Substitutions in an antibody Fv modelled against a bifidobacterial protein

The target is a glycosyltransferase 2-like domain-containing protein from Bifidobacterium breve.

Target sequence: MNVTQRQDWDTSILESISNNSTIDVSVIVPCYKVEQFVRDCIKSITEQRTSANFEILAIDDGSPDKTGIILDELAKTDSRIRVIHQDNRGLSGTRNTGIGLARGETLMFVDSDDI

Starting Fv, numbered sequentially along each chain: VH: EVKLHQSGAELVNPGASVKISCKAPGYTLDISYFEWVKQRPGHGLEWIGEIQTDKGITNYNEKFKDKATFTADTSSNTAYMQLSSLTSDDSAVYYCAKNQAKYWGQGTTVTVSS VL: DIELTQSPSSMYASLGERVTITCKASQDVDDNLNWFQQKPGKSPKTLIYHADELADGVPSRFSGSGSGQDYSLIISSLEFEDMGIYYCLQAEELPYTFGGGTKLELK

Modelled complex:
Amino acid sequence: MNVTQRQDWDTSILESISNNSTIDVSVIVPCYKVEQFVRDCIKSITEQRTSANFEILAIDDGSPDKTGIILDELAKTDSRIRVIHQDNRGLSGTRNTGIGLARGETLMFVDSDDI
Amino acid sequence: EVKLHQSGAELVNPGASVKISCKAPGYTLDISYFEWVKQRPGHGLEWIGEIQTDKGITNYNEKFKDKATFTADTSSNTAYMQLSSLTSDDSAVYYCAKNQAKYWGQGTTVTVSS
Amino acid sequence: DIELTQSPSSMYASLGERVTITCKASQDVDDNLNWFQQKPGKSPKTLIYHADELADGVPSRFSGSGSGQDYSLIISSLEFEDMGIYYCLQAEELPYTFGGGTKLELK
């Protein structure tokens, strides 16, 4: 899991302690053809025990399978999940989408096939 | 399967401009990209650039940045490429494409009269 | 810009032969390498995506291999409809770039 400071890259891993209403962490989850794994991946993130305010930026990279549908279902049950559907750009292109849309002060990257 | 439909062939005078359209069918994505490719007779393929339709962000191949201008109409899922200051070197078939050139339009032939 | 060098630039082959076309990148493209077939008067048709993923509707006699800077398109048993020009494309780094093409002709 990679942690990256938005806008001004410090490369340091940050442990966020925040009580304001802004997003502390954006968890960027690139998703492509992971219908078998994506539910468990997102669940592992939503079940994190943390005081940080975070968003899950799940980016469906033009998946031909049910990945995008599953993401939309999950977002209906948890307002922290923000789903983006895009034309396929590959892993690096999808990560760039996440960086450009992230609202958090710190960025984290999670592989969608990690359980 | 994504089927891209391009506007018809153009015969134009040197120094003029031309605008080519490319319509993608069906659904709306949050972020969509349209790419443009040039092919001259007897030459290979050249990637001109792309437009990201949600914010109109463009990425031009440096070779074409003073030649091509991209726009898009998200409500109609249509992208446009304008070619300016046309010369005989601009006579080519122009393709639109999506998903890193995975899907291709039928091509638009532009002929610049001499 | 990343340069792609295709080899050979043209070739003749007989029906049923195994054909190999190569694409060498000037730097690592991390498997972001696609293969296309173009027949006269037609748009390019995608054969292989992401180095080795066969596109939908493409016959299984086509395959892709390679990594890093060195990639190959393989036709296991050449058929008449396989004649045309083959191109590689790298999509690792903007601007995307094509190889120069390989013209495949029946012997």
């Amino acid at each position: 899991m990679n942690v990256t400071q938005r806008q001004d890259w410090d490369t340091s891993i940050l442990e966020s302690i925040s009580n304001n209403s802004t997003i502390d962490v954006s968890v960027i989850v690139p998703c492509y053809k992971v219908e078998q794994f994506v539910r468990d991946c997102i669940k592992s993130i939503t079940e994190q025990r943390t005081s940080a305010n975070f968003e899950i930026l799940a980016i469906d990279d033009g998946s031909p399978d049910k990945t995008g549908i599953i993401l939309d279902e999950l977002a209906k049950t948890d307002s922290r999940i923000r789903v983006i559907h895009q034309d396929n750009r590959g892993l690096s292109g999808t990560r760039n989408t996440g960086i450009g849309l992230a609202r958090g002060e710190t960025l984290m990257f999670v592989d969608s096939d990690d359980i | 399967e994504v089927k891209l439909h391009q506007s018809g062939a153009e015969l134009v005078n040197p120094g003029a401009s031309v605008k080519i359209s490319c319509k993608a069918p069906g659904y709306t994505l949050d972020i969509s990209y349209f790419e443009w490719v040039k092919q001259r007779p007897g030459h290979g393929l050249e990637w001109i650039g792309e437009i990201q339709t949600d914010k109109g962000i463009t990425n031009y191949n440096e070779k074409f940045k003073d030649k091509a201008t991209f726009t898009a109409d998200t409500s109609s899922n249509t992208a446009y490429m304008q070619l300016s200051s046309l010369t005989s070197d601009d006579s080519a078939v122009y393709y639109c494409a999506k998903n890193q050139a995975k899907y291709w339009g039928q091509g638009t032939t532009v002929t610049v009269s001499s | 810009d990343i340069e792609l060098t295709q080899s050979p630039s043209s070739m003749y082959a007989s029906l049923g032969e195994r054909v190999t076309i190569t694409c060498k990148a000037s730097q690592d493209v991390d498997d972001n390498l696609n293969w296309f077939q173009q027949k006269p008067g037609k748009s390019p048709k995608t054969l292989i995506y992401h180095a080795d993923e066969l596109a939908d509707g493409v016959p299984s006699r086509f395959s892709g291999s390679g990594s890093g800077q060195d990639y190959s398109l393989i036709i296991s048993s050449l058929e008449f409809e396989d004649m045309g020009i083959y191109y590689c494309l790298q999509a690792e780094e903007l601007p995307y770039t094509f190889g120069g093409g390989t013209k495949l002709e029946l012997k």

Every structure and binding outcome here is computed rather than measured.

Step 1. Heavy Leu29→Thr + heavy Ser32→His + heavy Tyr33→Asp + light Tyr96→Gln alters residues facing target His85, Gln86, Asp87 and Arg89. Heavy Tyr33 bonds to target Asp87 through its backbone and packs against Arg89. For this variant, the predicted strength of binding shrinks sharply. No reliable pose emerges, and no single substitution can be blamed.

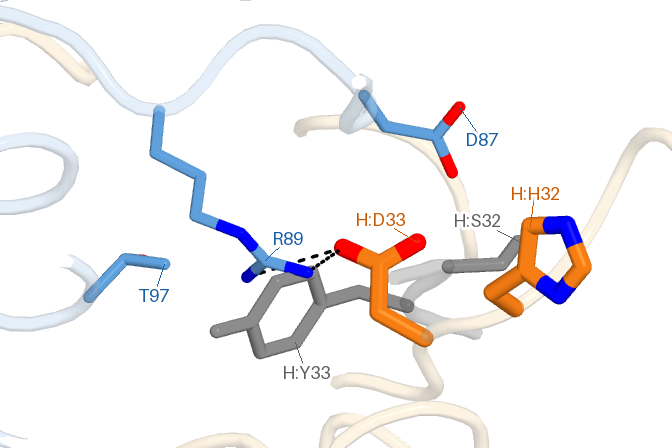
Heavy Tyr33→Asp + heavy Ser32→His near target Asp87, Arg89 and Thr97, with old side chains gray, new ones orange and target residues blue. Only one of the repeated predictions is pictured each time, with dashes for its possible hydrogen bonds; the text follows the consensus of the predictions, so the two can differ.

Step 2. In heavy Asp30→Gln + light Tyr49→Phe, the aspartate packs on target Ile84 and hydrogen-bonds to the His85 backbone, while the tyrosine has no steady contact. On this prediction, the pair would make binding weaker. Heavy Gln30 keeps those bonds and light Phe49 reaches target Asn88, so the contacts do not explain the decline.

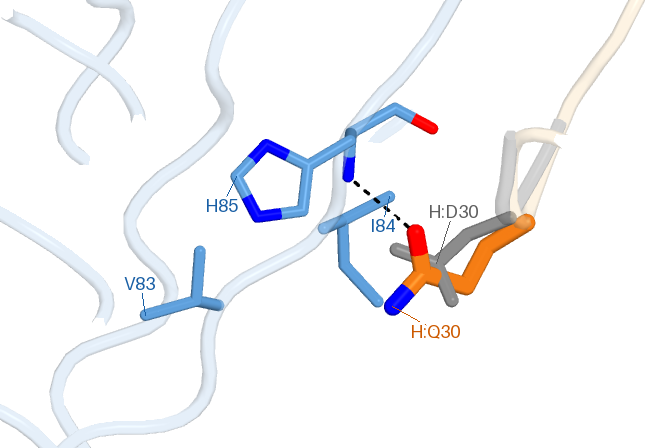
Heavy Asp30→Gln beside target Val83, Ile84 and His85.

Step 3. Heavy Tyr33→Arg + heavy Glu50→Trp + heavy Gln100→Trp + light Glu53→Trp replaces three neighbours of target Arg89, including its salt-bridge partner, and a glutamate grazing target Tyr32 and Lys33. Upon these substitutions, the complex is predicted to form far less readily. The pose becomes uncertain, plausibly because Arg89 now meets bulk and a like charge.

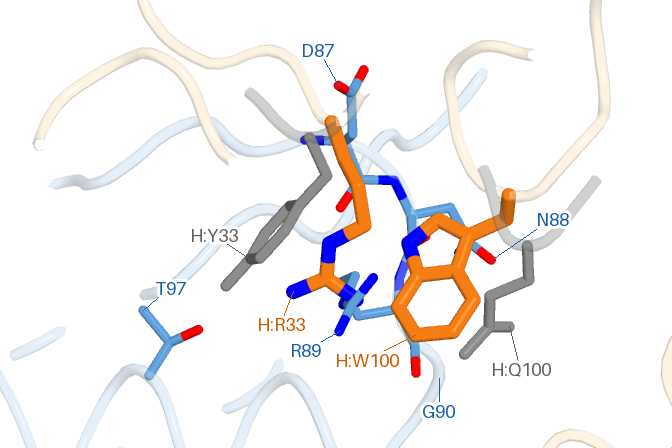
Heavy Gln100→Trp + heavy Tyr33→Arg, laid onto the earlier pose near target Asp87, Asn88 and Arg89.

Step 4. Heavy Asn99→Ala shortens a CDR-H3 residue lying against target Asp87 and Asn88. With alanine in place, the binder is expected to hold the target more tightly, and this variant becomes the incumbent. Heavy Ala99 only brushes those residues, while light Glu53 gains a hydrogen bond to target Tyr32. The smaller side chain may relieve crowding or avoid burying an unsatisfied amide.

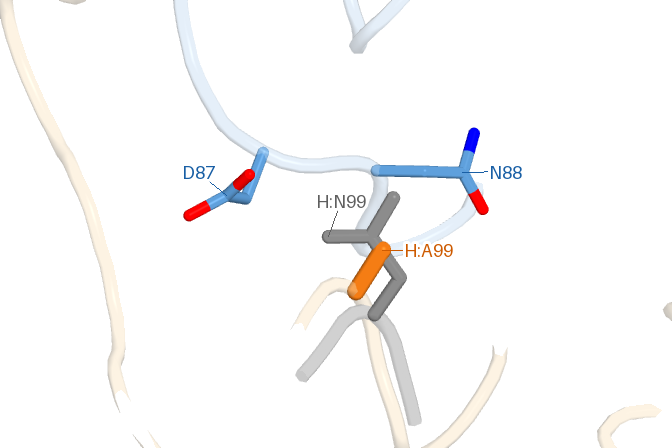
Heavy Asn99→Ala beside target Asp87 and Asn88.

Step 5. Heavy Leu29→Phe + heavy Ile31→Val + heavy Ser32→Ile + heavy Tyr33→Val rewrites the CDR-H1 stretch along target Ile84 to Arg89. Heavy Ile31 pairs its backbone with target His85 and Asp87, and heavy Ser32 now hydrogen-bonds to Asp87. The computed strength of binding falls steeply. No dependable pose remains, perhaps because the reshaped loop cannot follow the target strand.

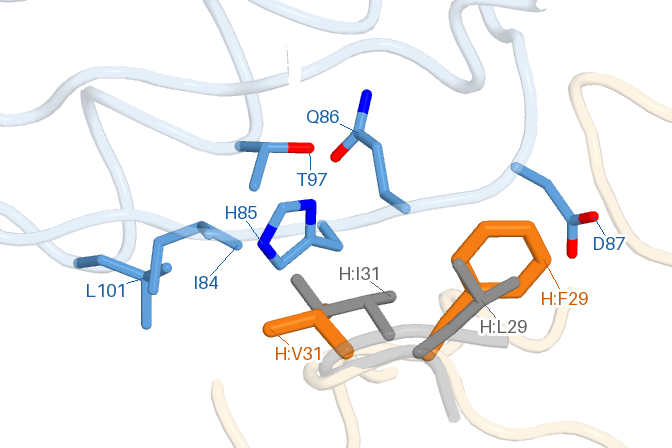
Heavy Ile31→Val + heavy Leu29→Phe near target Ile84, His85, Gln86 and Asp87.

Step 6. Heavy Gln100→Ser + light Tyr96→Glu exchanges residues that respectively pack against and graze target Arg89. On this prediction, binding would be weaker. Heavy Ser100 bonds to the target Asn88 backbone, and new hydrogen bonds appear elsewhere, but light Glu96 finds no steady partner. Lost packing around Arg89 may outweigh these gains.

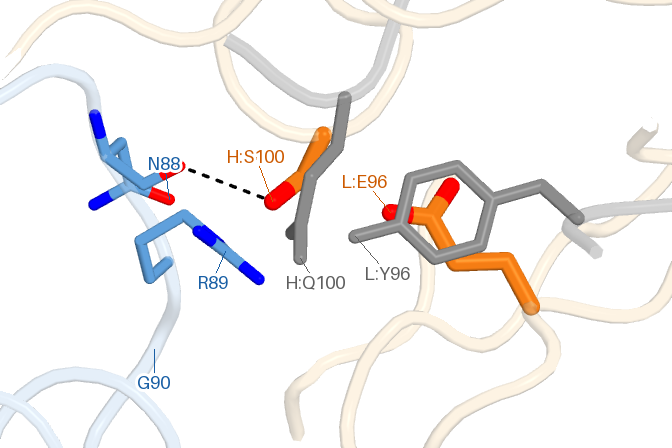
Heavy Gln100→Ser + light Tyr96→Glu near target Asn88, Arg89 and Gly90.

Step 7. Among heavy Asp30→Gln + heavy Ala101→Thr + light Asn32→Ser + light Tyr96→Trp, the aspartate engages target Ile84 and His85, the tyrosine skims Arg89, and the others make no steady contact. The modelled complex forms much less readily. Existing contacts largely survive and heavy Glu35 gains a salt bridge to target Arg89, leaving the loss unexplained.

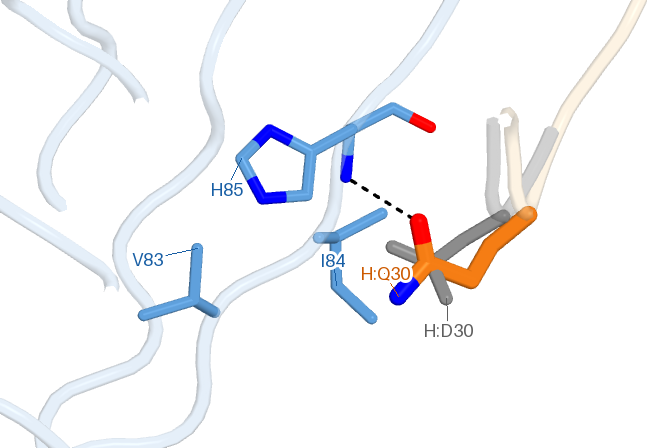
Heavy Asp30→Gln next to target Val83, Ile84 and His85.

Step 8. In heavy Leu29→Val + heavy Lys55→Arg + heavy Ala101→Val + heavy Lys102→Gln, the leucine packs on target His85 to Asp87, heavy Lys102 grazes target Tyr32, and the others lack steady contacts. The binder is predicted to bind more tightly, and all four are carried forward. Heavy Gln102 hydrogen-bonds to target Asn88 and heavy Tyr27 to Asp87, although heavy Val29 no longer reaches Asp87 and light Glu53 releases target Tyr32. The new bonds may account for the gain, but no substitution is isolated.

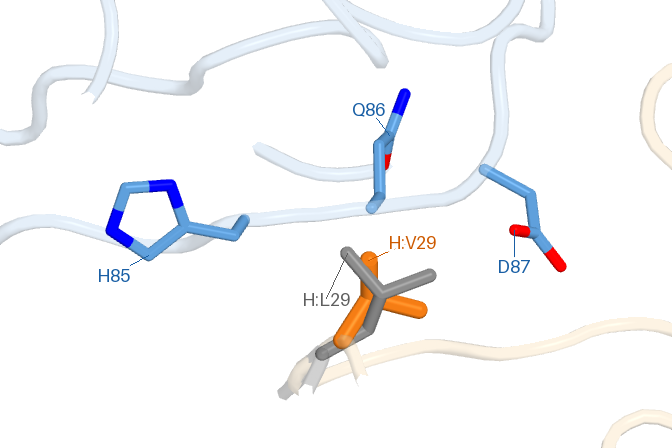
Heavy Leu29→Val against target His85, Gln86 and Asp87.

Step 9. Heavy Tyr27→Arg replaces the tyrosine that packs against and hydrogen-bonds to target Asp87. For this variant, the expected strength of binding shrinks. Despite its complementary charge, the arginine makes no steady contact. The rigid ring probably positions a donor better than a flexible side chain does.

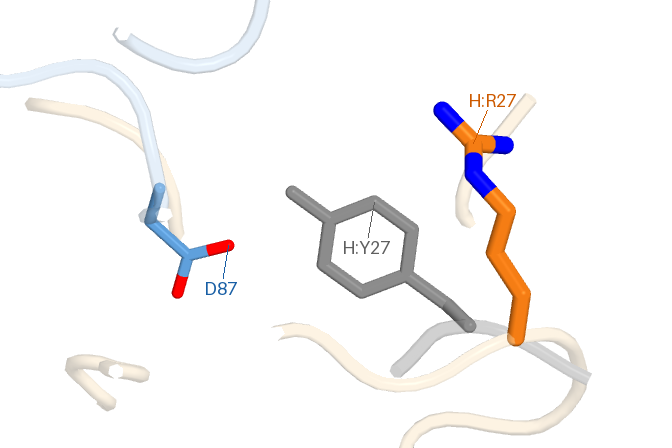
Heavy Tyr27→Arg near target Asp87.

Step 10. Heavy Val29→Leu restores the original residue where valine packs on target His85 and Gln86. On this prediction, binding would be about the same, and the incumbent keeps valine. Leucine regains contact with target Asp87 to no evident benefit, suggesting that the gain in step 8 came from the other substitutions.

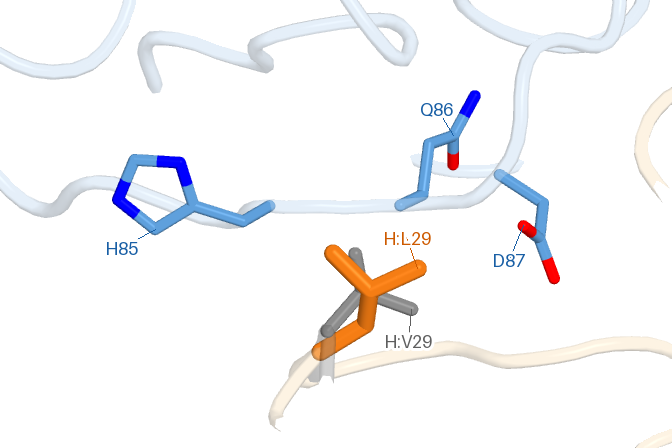
Heavy Val29→Leu against target His85, Gln86 and Asp87.

Step 11. Heavy Asp54→Phe + light Leu94→Tyr changes two residues without steady target contacts. Upon these substitutions, the modelled complex forms more readily, and both join the incumbent. Heavy Phe54 packs on target Leu101, a hydrophobic helix residue, and light Tyr94 hydrogen-bonds to target Arg89. Heavy Lys98 and Ala99 settle against target Asp87 as heavy Tyr27 loses its packing there, and light Glu53 bonds to target Tyr32 again. Either aromatic could help by widening the interface.

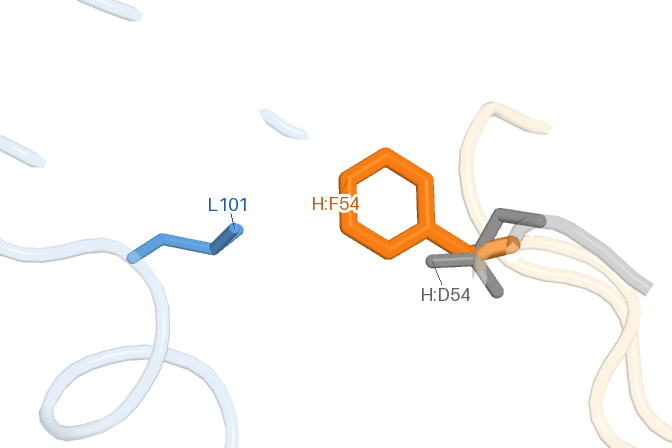
Heavy Asp54→Phe beside target Leu101, with the old binder laid onto the new pose.

Step 12. Light Glu53→Arg reverses the charge of a residue that hydrogen-bonds to target Tyr32 and forms a salt bridge with Lys33. With arginine here, the binder is expected to bind more loosely. Both interactions vanish, and light His50 stops packing on target Tyr32, though light Tyr49 now bonds to it. Repulsion from target Lys33 is a likely cause.

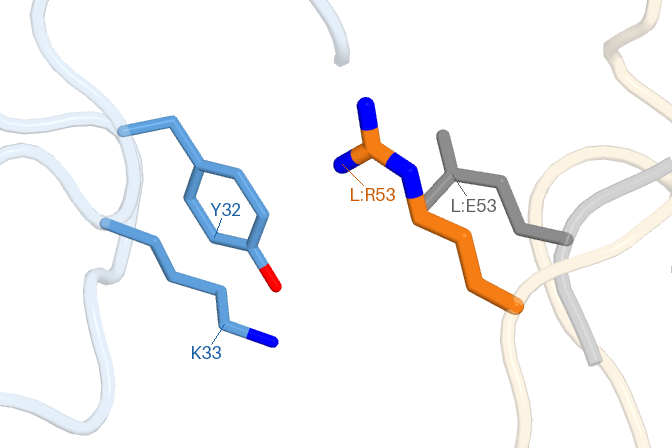
Light Glu53→Arg near target Tyr32 and Lys33.

Step 13. Heavy Tyr33→Lys removes the ring lying against target Arg89, at a position whose backbone bonds to Asp87. The predicted strength of binding drops sharply. This substitution alone leaves the pose unresolved, probably because it trades aromatic packing for a positive charge beside the arginine.

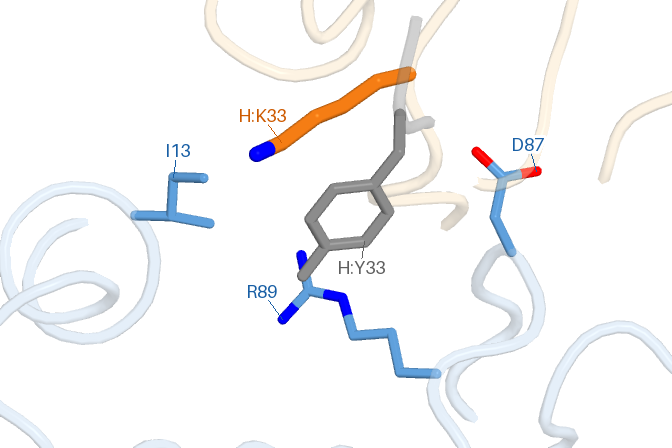
Heavy Tyr33→Lys near target Ile13, Asp87 and Arg89.

Step 14. Heavy Tyr27→Lys + heavy Val29→Leu + heavy Ala99→Thr + heavy Gln100→Tyr alters contacts with target His85, Gln86, Asp87 and Arg89. On this prediction, binding would be far weaker. No trustworthy pose is found. Leucine was tolerated alone, so suspicion falls on the lost tyrosine and the enlarged CDR-H3 residues.

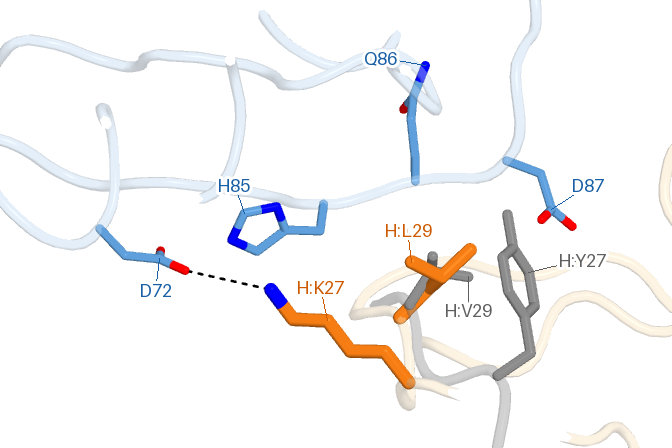
Heavy Val29→Leu + heavy Tyr27→Lys near target His85, Gln86 and Asp87.

Step 15. In heavy Val29→His + light His50→Ile, the valine packs on target His85 and Gln86, while the histidine packs on target Tyr32 and hydrogen-bonds to Asn88. The computed complex forms less readily. Heavy His29 adds hydrogen bonds to target Gln86 and Asp87, whereas light Ile50 keeps only the packing. The lost Asn88 bond or the cost of burying histidine could be responsible.

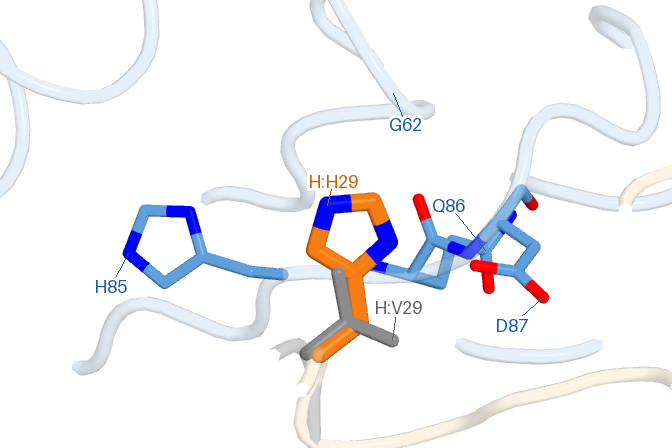
Heavy Val29→His beside target His85, Gln86 and Asp87.

Step 16. Heavy Tyr33→Asp puts an acid in place of the ring packed against target Arg89. The binder is predicted to bind much more loosely. Aspartate keeps the backbone bond to target Asp87 and forms a salt bridge with Arg89, but heavy Glu50, light Tyr94 and light Tyr96 all lose their bonds to that arginine. Since lysine also fares badly, the tyrosine probably matters for holding Arg89 among its partners, which neither charge can do.

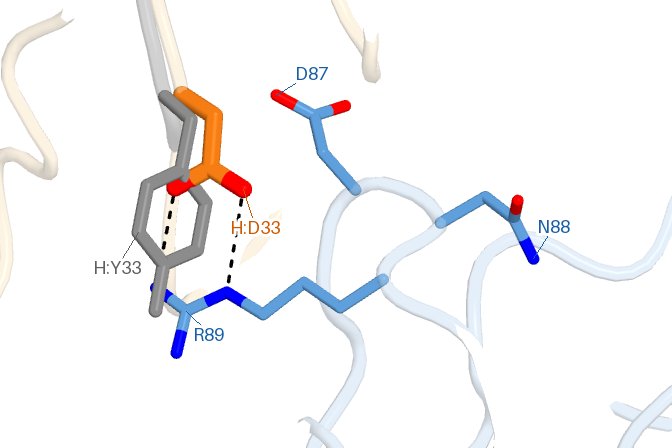
Heavy Tyr33→Asp near target Asp87, Asn88 and Arg89.

The best design is the incumbent from step 11, combining heavy Leu29→Val + heavy Asp54→Phe + heavy Lys55→Arg + heavy Asn99→Ala + heavy Ala101→Val + heavy Lys102→Gln + light Leu94→Tyr. It is predicted to bind far better than the starting Fv, with a confidently modelled interface.

Final sequence: VH: EVKLHQSGAELVNPGASVKISCKAPGYTVDISYFEWVKQRPGHGLEWIGEIQTFRGITNYNEKFKDKATFTADTSSNTAYMQLSSLTSDDSAVYYCAKAQVQYWGQGTTVTVSS VL: DIELTQSPSSMYASLGERVTITCKASQDVDDNLNWFQQKPGKSPKTLIYHADELADGVPSRFSGSGSGQDYSLIISSLEFEDMGIYYCLQAEEYPYTFGGGTKLELK

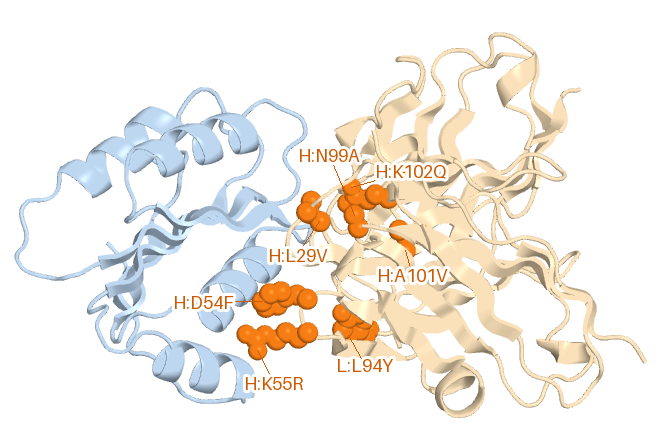
The whole final complex, with the target pale blue, the binder pale orange and side chains that differ from the start as orange spheres.

The predictions favor a binder that follows target Ile84 to Asp87 with the backbone of heavy Asp30 and Ile31, with valine or leucine at heavy 29. Target Arg89 is best met by the ring of heavy Tyr33, the acid of heavy Glu50, packing from heavy Gln100 and the hydroxyls of light Tyr94 and Tyr96. Target Asp87 suits tyrosine at heavy 27, a salt bridge from heavy Lys98 and a small residue at heavy 99. At the margins, the favored design offers polar partners for target Asn88 (heavy Gln102 and light His50), an acid for Lys33 (light Glu53) and a hydrophobic ring for Leu101 (heavy Phe54), though only the acid was tested alone. The predictions disfavor either charge at heavy 33, arginine at heavy 27 or light 53, and new polar contacts that displace an existing network.